# Side-chain substitutions in a minibinder against a DJ-1/PfpI protein

An arginine on one of the target's helices stands at the centre of this site, flanked by a leucine and glycine-rich loops. The target is a DJ-1/PfpI domain-containing protein from Bacteria candidate phyla, possibly one domain of it, and the binder has 82 residues. All structures and outcomes are computed, with each effect judged by a model's rating of the interface and nothing measured in a laboratory.

Target sequence: MSQPGRPIKRIAFFVFPGLTLLDLIGAYDSLRRVALMGIDSEVTHRIIGTQSEIADETGMKVAPDAVYGDLSAFDLLYVPGGLGTRRLMGDDGCMDYLKQWGTERPIASVCTGALLLGKAGYLQGKRATTHRNAYELLAPYCREVVRDQRIVDEGHVITAGGVASALDLGLYLVERFWGEKARERISQQMEYRAYDLARPRAGVARAARPKARRRSGRSARPSTR

Starting binder: PRLLNDAEVEEALSYLSDESIANMADEMGVSEERFREILREALREAGPDALRKFREAGGNQEKLQGLAAEALIDHTRRERAR

Structure prediction before any mutation:
């Protein structure tokens, strides 16, 4: 049973050069739907960057709404990972900025974003997780590196596994703050379960021989209420 | 801006420990050999200012990984801009 905490109305998505774009977009896409789909039309978000021009690991650009914007204006801070975390861990200005978030508001990370939380001191005495290839890098910053769990929720600090776990984390945060029905509606709209890696061919429609085809495709979307 | 020569590239690379190379290669999903190839190209382009920063890091692997990441990110941006 989810435990609603303080209301979440204003979401900050942190971005920086060399982030993994899916780390950002995977959670952004579900969280933005809270307002878009009318679950809570007052919810807003901002993209907060470390500089005015941000590109992911492969050069795709992200345009932030502000550079080092005032974190006191937000209720939830979301921190993606990527190769750029290694540089930011050594950036005292960035670390001082992230420390302004404090311990009263939820902060979430995915992938190697946990390294930024750890360096900023948010994981001290807590369990945490990260991308499986960074468990050893995370270990000095937390009480325990949790392996084989996709999401670790320590209350005000939530950490998640690698890259594709951003999709899971976004939906988890929706459920955590807006309830199971909100998460179900959003996951259904996103068709989160439409593709099954264990049975990849089951979700593939193929052209029939021209004279044999008598049926149209089946409905791809179940009715949701 | 001046490119680093081969000796300067190998010097900069030599500051990273084997563990640092392994960790960064794993994060990128490439072999250590491939990671070193990419990083050499990135370091060459990063120039003397980057080499100076590698020298000044004093063997601190956290700082060195940050400098390597910066070089790699800048390299990828240059490749995409072509």
């Amino acid at each position: 049973m989810s435990q609603p905490g303080r209301p979440i109305k204003r979401i900050a998505f942190f971005v920086f050069p060399g982030l993994t774009l899916l780390d950002l977009i995977g959670a952004y896409d579900s969280l933005r739907r809270v307002a878009l789909m009318g679950i809570d039309s007052e919810v807003t978000h901002r993209i907060i960057g470390t500089q005015s021009e941000i590109a992911d690991e492969t050069g795709m650009k992200v345009a932030p709404d502000a550079v080092y914007g005032d974190l006191s204006a937000f209720d939830l801070l979301y921190v993606p990972g990527g190769l750029g975390t290694r540089r930011l861990m050594g950036d005292d200005g960035c670390m001082d900025y992230l420390k302004q978030w404090g311990t009263e508001r939820p902060i979430a990370s995915v992938c190697t974003g946990a390294l930024l939380l750890g360096k900023a001191g948010y994981l001290q005495g807590k369990r945490a997780t990260t991308h499986r290839n960074a468990y050893e890098l995370l270990a000095p910053y937390c009480r325990e590196v949790v392996r084989d769990q996709r999401i670790v929720d320590e209350g005000h600090v939530i950490t998640a596994g690698g890259v594709a776990s951003a999709l899971d984390l976004g939906l988890y945060l929706v459920e955590r703050f807006w309830g199971e029905k909100a998460r179900e509606r959003i996951s259904q709209q996103m068709e989160y379960r439409a593709y099954d890696l264990a049975r990849p061919r089951a979700g593939v429609a193929r052209a029939a021989r021209p004279k044999a085809r008598r049926r149209s495709g089946r409905s791809a979307r179940p009715s949701t209420r | 801006p001046r490119l680093l020569n081969d000796a300067e590239v190998e010097e900069a690379l030599s500051y990273l420990s084997d563990e640092s190379i392994a960790n960064m290669a794993d994060e990128m999903g490439v072999s250590e050999e491939r990671f070193r190839e990419i990083l050499r190209e990135a370091l060459r382009e990063a120039g003397p200012d980057a080499l100076r920063k590698f020298r000044e890091a004093g063997g601190n692997q956290e700082k060195l990984q940050g400098l390597a990441a910066e070089a790699l990110i800048d390299h990828t941006r240059r490749e995409r801009a072509r």

The binder's second and fifth helices meet around that arginine, Arg86. Every substitution is in the binder, and each mutant is compared with the reference, the best design up to that point.

## 1. Glu62Asp

Glu62, in the fifth helix, forms a salt bridge with the target's Lys119. The mutant is expected to be a weaker binder. It has no reliable pose, but aspartate keeps the charge while being one carbon shorter, so reach probably matters here.

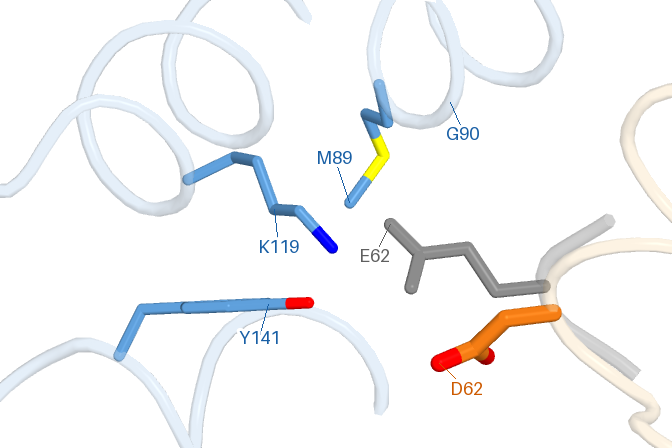
Glu62Asp near Met89, Lys119 and Tyr141, with the old side chain gray, the new one orange and target residues blue. Throughout, dashed lines are the polar contacts of just the one model drawn; the discussion ignores those that don't recur across predictions.

## 2. Glu62Met + Arg80Gln

Glu62 pairs with the target's Lys119, while Arg80 hydrogen-bonds to the backbone of the target's Gly59. Predicted binding is reduced, and the model cannot place the binder confidently. Methionine has length without charge and glutamine is shorter than arginine, so either substitution could be responsible.

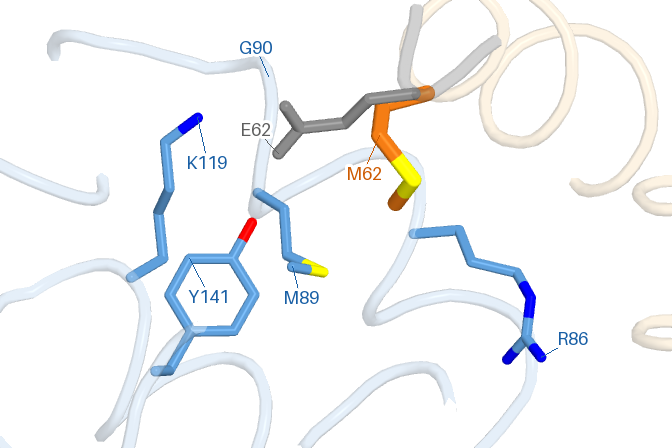
Glu62Met near the target's Arg86, Met89, Lys119 and Tyr141.

## 3. Glu27Leu + Gln65Asp

Glu27, in the second helix, forms a salt bridge with the target's Arg86 and hydrogen-bonds to Thr112 and the Leu83 backbone, close to the like-charged Glu57. Gln65 hydrogen-bonds to the same arginine. Predicted binding is essentially unchanged, and the starting design remains the reference. Leu27 rests against the target's Asn133 while Asp65 pairs with Arg86, so the relocated salt bridge may compensate for the lost one.

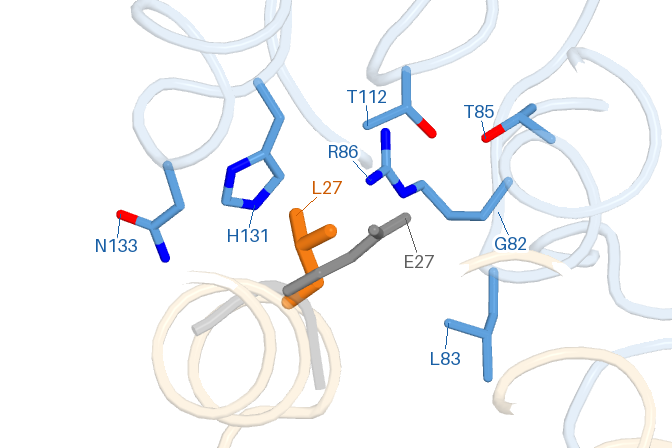
Glu27Leu near the target's Leu83, Arg86, Thr112 and Asn133.

## 4. Asp6Pro + Val30Gln

Neither Asp6, in the first helix, nor Val30, in a loop, touches the target consistently. This mutant is far superior by the score and becomes the reference. The new residues also stay off the target, but the binder's Asn23 now meets Asn133 and its Asp26 forms a salt bridge with Arg132. One or both substitutions may help position the second helix.

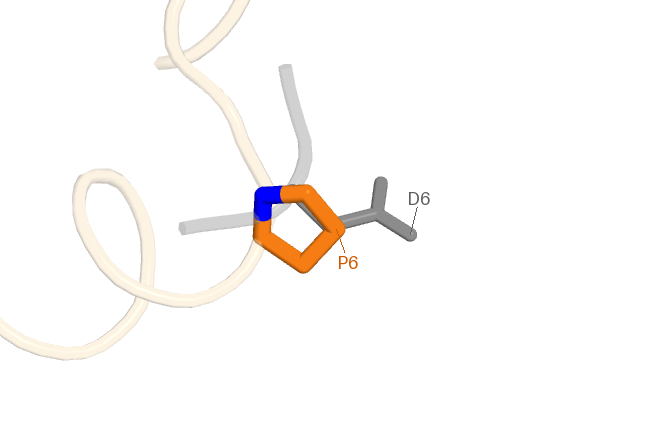
Asp6Pro, with no target residue close enough to draw.

## 5. Glu62Leu + Glu70Phe

In this reference, Glu62 contacts the target's Met89, pairs with Lys119 and hydrogen-bonds to Tyr141; Glu70 lies against the target's Arg87. Predicted binding falls sharply, and no dependable pose emerges. Replacing two acids with hydrophobic groups probably suits these basic neighbours poorly, though the individual costs are unknown.

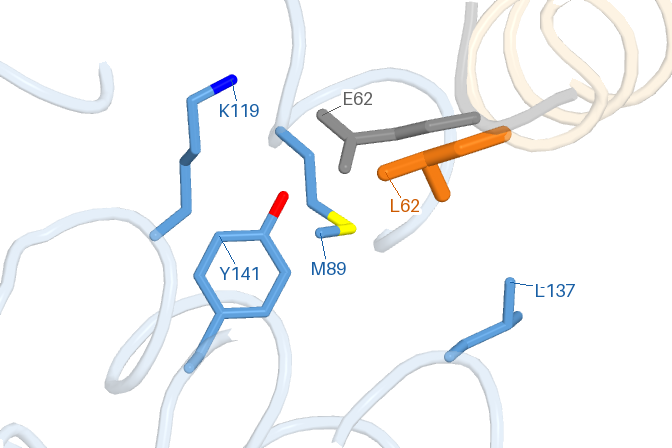
Glu62Leu near the target's Met89, Lys119, Leu137 and Tyr141.

## 6. Gln65Tyr + Arg77Leu

Gln65 lies along the target's Arg86 and hydrogen-bonds to it, whereas Arg77 has no lasting contact. The mutant is expected to be a much weaker binder. Tyr65 touches the target's Arg86 and Leu137 without that hydrogen bond, and Leu77 grazes Ala55 and Gly59. The binder's Glu27 also loses its bond to Thr112, and its Met28 and Glu62 leave Leu83 and Met89, respectively. The bulky ring may be disturbing both helices, although Leu77 could contribute.

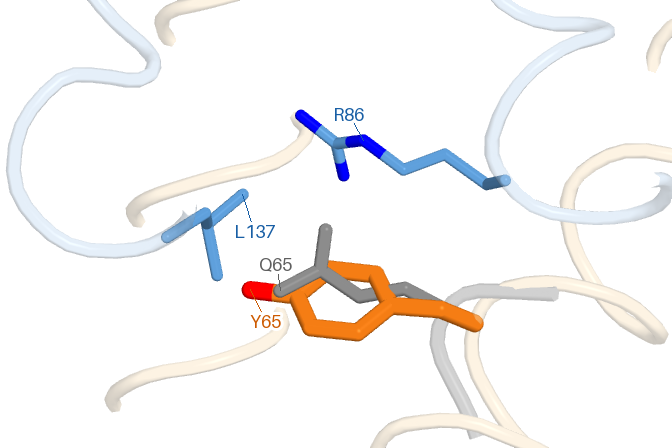
Gln65Tyr beside the target's Arg86 and Leu137.

## 7. Glu27Ile + Ala69Val

Glu27 makes polar contacts with the target's Arg86, Thr112 and Leu83 backbone, and Ala69 sits against Leu83. Predicted binding is greatly reduced, with the binder's placement uncertain. Both new residues are β-branched, which helices tend to disfavour, and no added acid offers Arg86 a partner as Asp65 does in mutant 3.

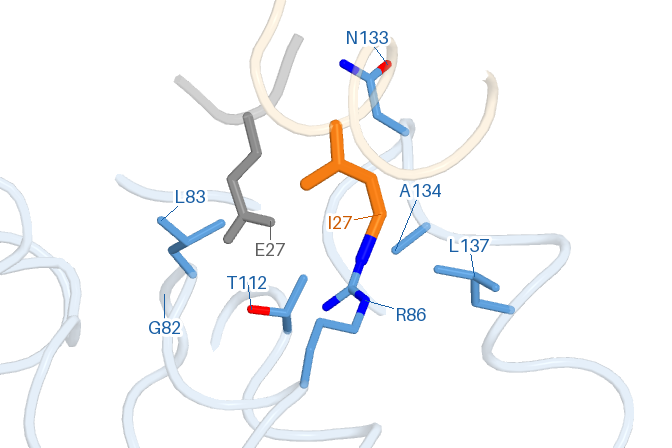
Glu27Ile near the target's Gly82, Leu83, Arg86 and Thr112.

## 8. Pro1Ser + Leu43Ile

Pro1, at the amino terminus, and Leu43, in the third helix, have no stable target contacts. Predicted binding is improved, and both substitutions join the reference. Neither new residue engages the target, so contacts do not explain the gain.

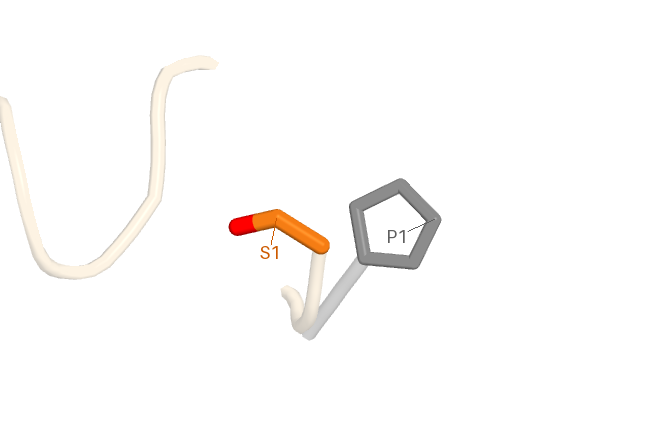
Pro1Ser, with no target residue within drawing range.

## 9. Tyr15Lys

Tyr15, in the first helix, makes no persistent contact with the target. The mutant is expected to be a stronger binder and becomes the reference. Lys15 is likewise out of contact, but the binder's Glu27 gains a hydrogen bond to the target's Asn133, suggesting an indirect adjustment of the second helix.

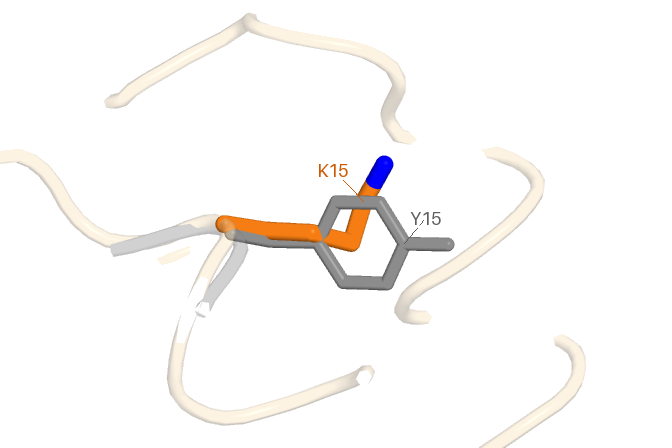
Tyr15Lys, with no target residue near enough to show.

## 10. Glu19Phe + Ala69Leu

Glu19 lies against the target's Glu136 despite their like charges, and Ala69 meets the target's Leu83. The pair is far inferior by the score and yields no trustworthy pose. Both mutants that enlarge Ala69 fare badly, hinting at limited room, but each carries a second substitution.

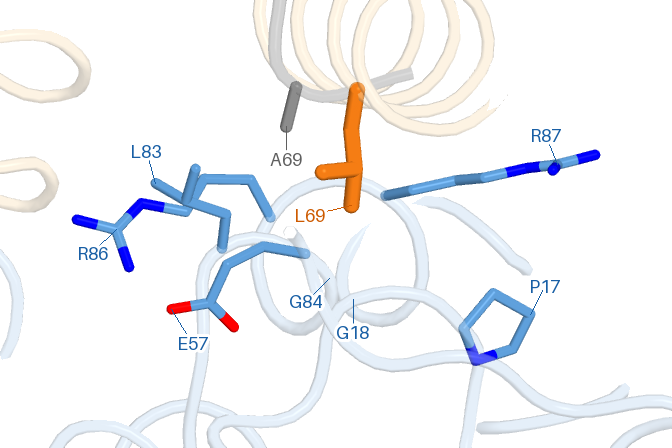
Ala69Leu near the target's Pro17, Gly18, Leu83 and Arg87.

## 11. Gly66Asp + Arg80His

Gly66 only brushes the target's Arg86 and Arg87, while Arg80 hydrogen-bonds to the backbone of the target's Thr58 and Gly59. Predicted binding is much reduced. Asp66 gains a salt bridge with Arg87, and His80 still touches Gly59 but makes neither backbone bond. Losing arginine's long reach may outweigh the new ion pair, or Asp66 may itself fit poorly.

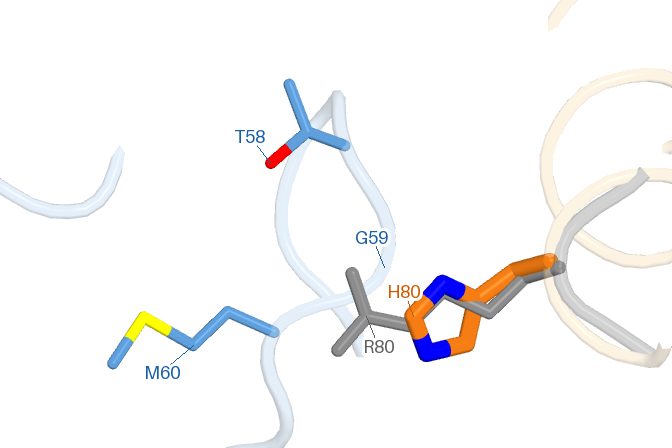
Arg80His beside the target's Thr58, Gly59 and Met60.

## 12. Glu19Gln

Glu19 places its negative charge beside the target's Glu136. With the amide, predicted binding is about the same, and the reference is retained. Gln19 hardly reaches Glu136, so either the repulsion is minor or the lost packing offsets its relief.

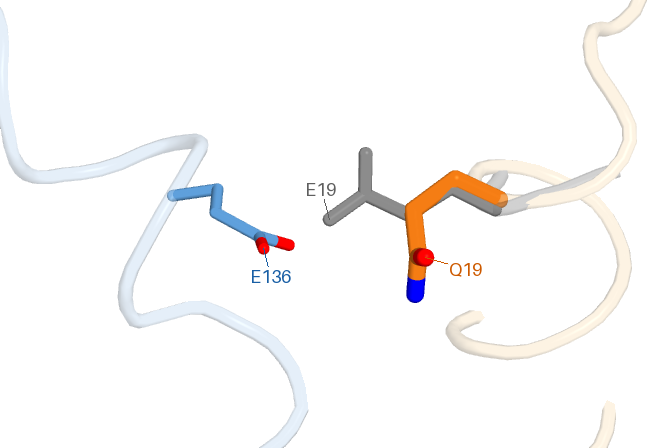
Glu19Gln beside the target's Glu136.

## 13. Glu27Gln + Glu62Ser

Glu27 pairs with the target's Arg86 and hydrogen-bonds to Asn133 and the Leu83 backbone. Glu62 engages the target's Met89, Lys119, Leu137 and Tyr141. This mutant is inferior by the score. Gln27 hydrogen-bonds to Glu57, Arg86 and Asn133, while Ser62 only skims Met89 and Leu137. The new hydrogen bonds apparently cannot make up for the lost contacts, which include both salt bridges.

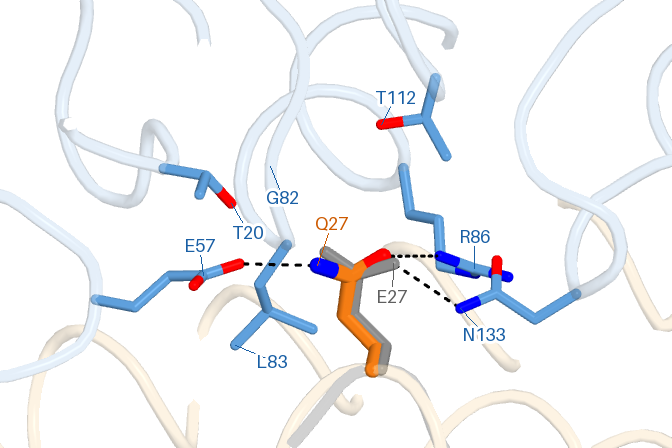
Glu27Gln near the target's Glu57, Leu83, Arg86 and Asn133.

## 14. Glu27Tyr + Glu62Leu

These two glutamates pair with the target's Arg86 and Lys119, respectively. A much weaker binder is expected. Tyr27 hydrogen-bonds to the target's Glu57 and contacts Gly82, Leu83, His131 and Asn133, while Leu62 keeps only Met89. The binder's Asn23 shifts from Asn133 to Arg86, its Met24 leaves Arg86, and its Lys53 approaches the like-charged Arg87. The ring's packing seems a poor exchange for two salt bridges and these rearrangements.

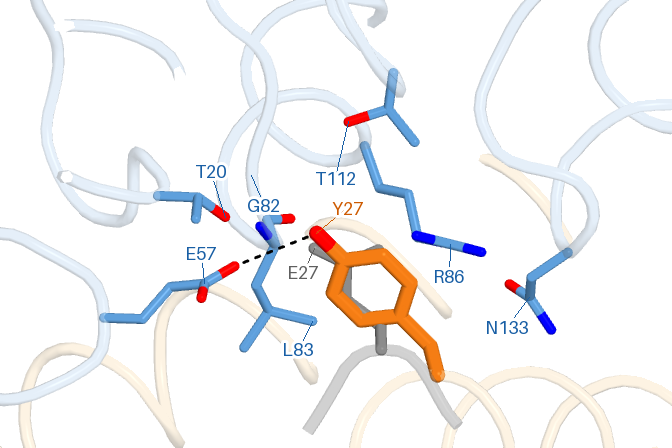
Glu27Tyr near the target's Glu57, Gly82, Leu83 and Arg86.

## 15. Leu39Ala

Leu39, in the third helix, has no regular contact with the target. Predicted binding is little changed, so the substitution is not kept. Ala39 also stays clear, and the binder's Met28 gains a contact with the target's Leu83 to no evident benefit.

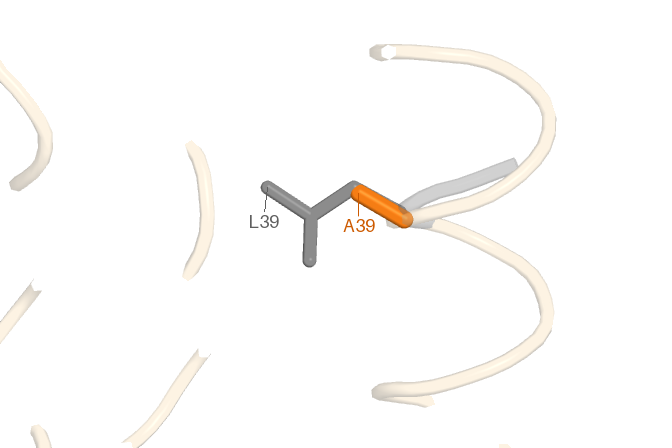
Leu39Ala, with no target residue close enough to appear.

## 16. Glu27Arg + Glu70Ile

Glu27 forms its salt bridge with the target's Arg86, and Glu70 rests on the target's Arg87. Predicted binding drops steeply, leaving the pose unresolved. A positive charge near Arg86 is plausibly repelled, and removing the acid beside Arg87 may add to the cost.

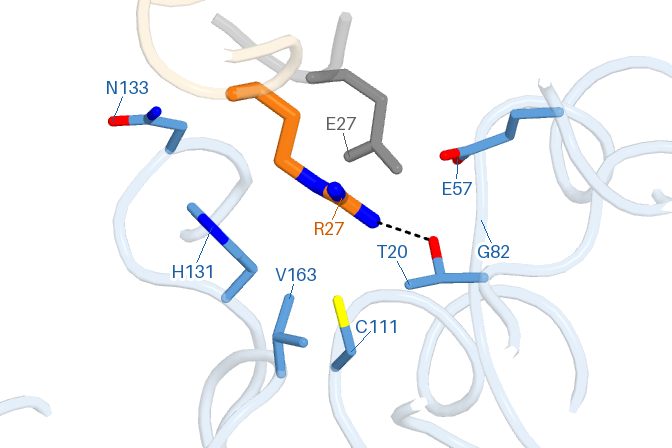
Glu27Arg near the target's Thr20, Glu57, His131 and Asn133.

## 17. Met24Leu

Met24, in the second helix, lies against the target's Arg86. The mutant is far inferior by the score. Leu24 makes only glancing contact with Leu83 and Arg86. The binder's Asn23 and Glu27 trade the target's Asn133 for Leu137 and Thr112, respectively, and its Asp26 loses the salt bridge to Arg132. Methionine's flexible, unbranched chain probably seats the helix in a way leucine cannot.

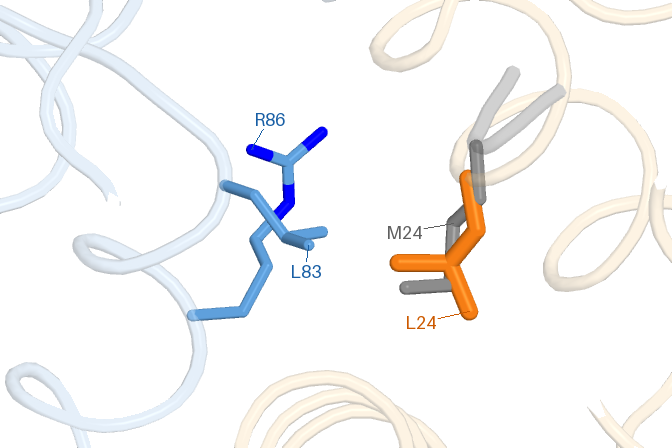
Met24Leu beside the target's Leu83 and Arg86.

## The resulting design

The best design is mutant 9, which carries Pro1Ser + Asp6Pro + Tyr15Lys + Val30Gln + Leu43Ile. Its modelled interface is confident, and it is expected to be a much stronger binder than the starting design. None of the five substituted residues contacts the target steadily, so the gains appear indirect.

Final binder: SRLLNPAEVEEALSKLSDESIANMADEMGQSEERFREILREAIREAGPDALRKFREAGGNQEKLQGLAAEALIDHTRRERAR

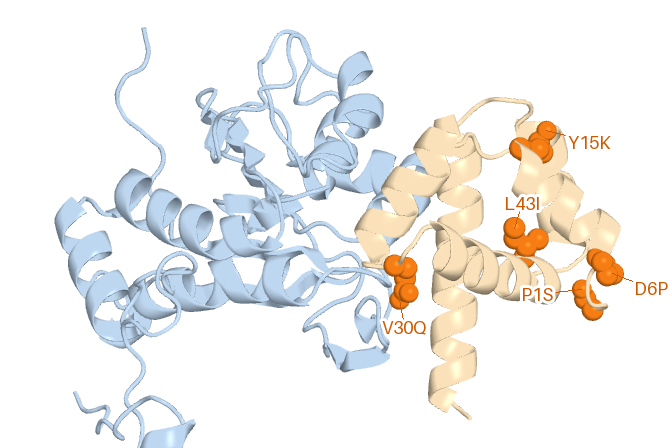
The final complex, with the target pale blue, the binder pale orange and side chains that differ from the start as orange spheres.

## What the predictions favor

The predictions favor a binder that surrounds the target's Arg86 with Met24, Glu27 and Gln65. An acidic partner for this arginine appears useful, though it can be moved from position 27 to 65 with little change. On the same helix as Met24, Asn23 and Asp26 engage the target's Asn133, and Asp26 pairs with Arg132.

Along the fifth helix, the preferred residues are a full-length Glu62 for the target's Lys119 and Tyr141, a small Ala69 against Leu83, Glu70 beside Arg87, and Arg80 reaching the Thr58 and Gly59 backbone. The binder's Leu72, Ile73 and Thr76 add packing on the target's Leu83, Pro17 and Thr58, respectively, but are untested.

The clearest substitutions to avoid are Met24Leu and Glu62Asp, each tested alone. Paired mutants argue less directly against uncharged residues at 62, arginine at 27, bulk at 65 or 69, hydrophobic residues at 70 and shorter side chains at 80. Overall, the predictions favor keeping these interface side chains and seeking improvement at positions that do not touch the target.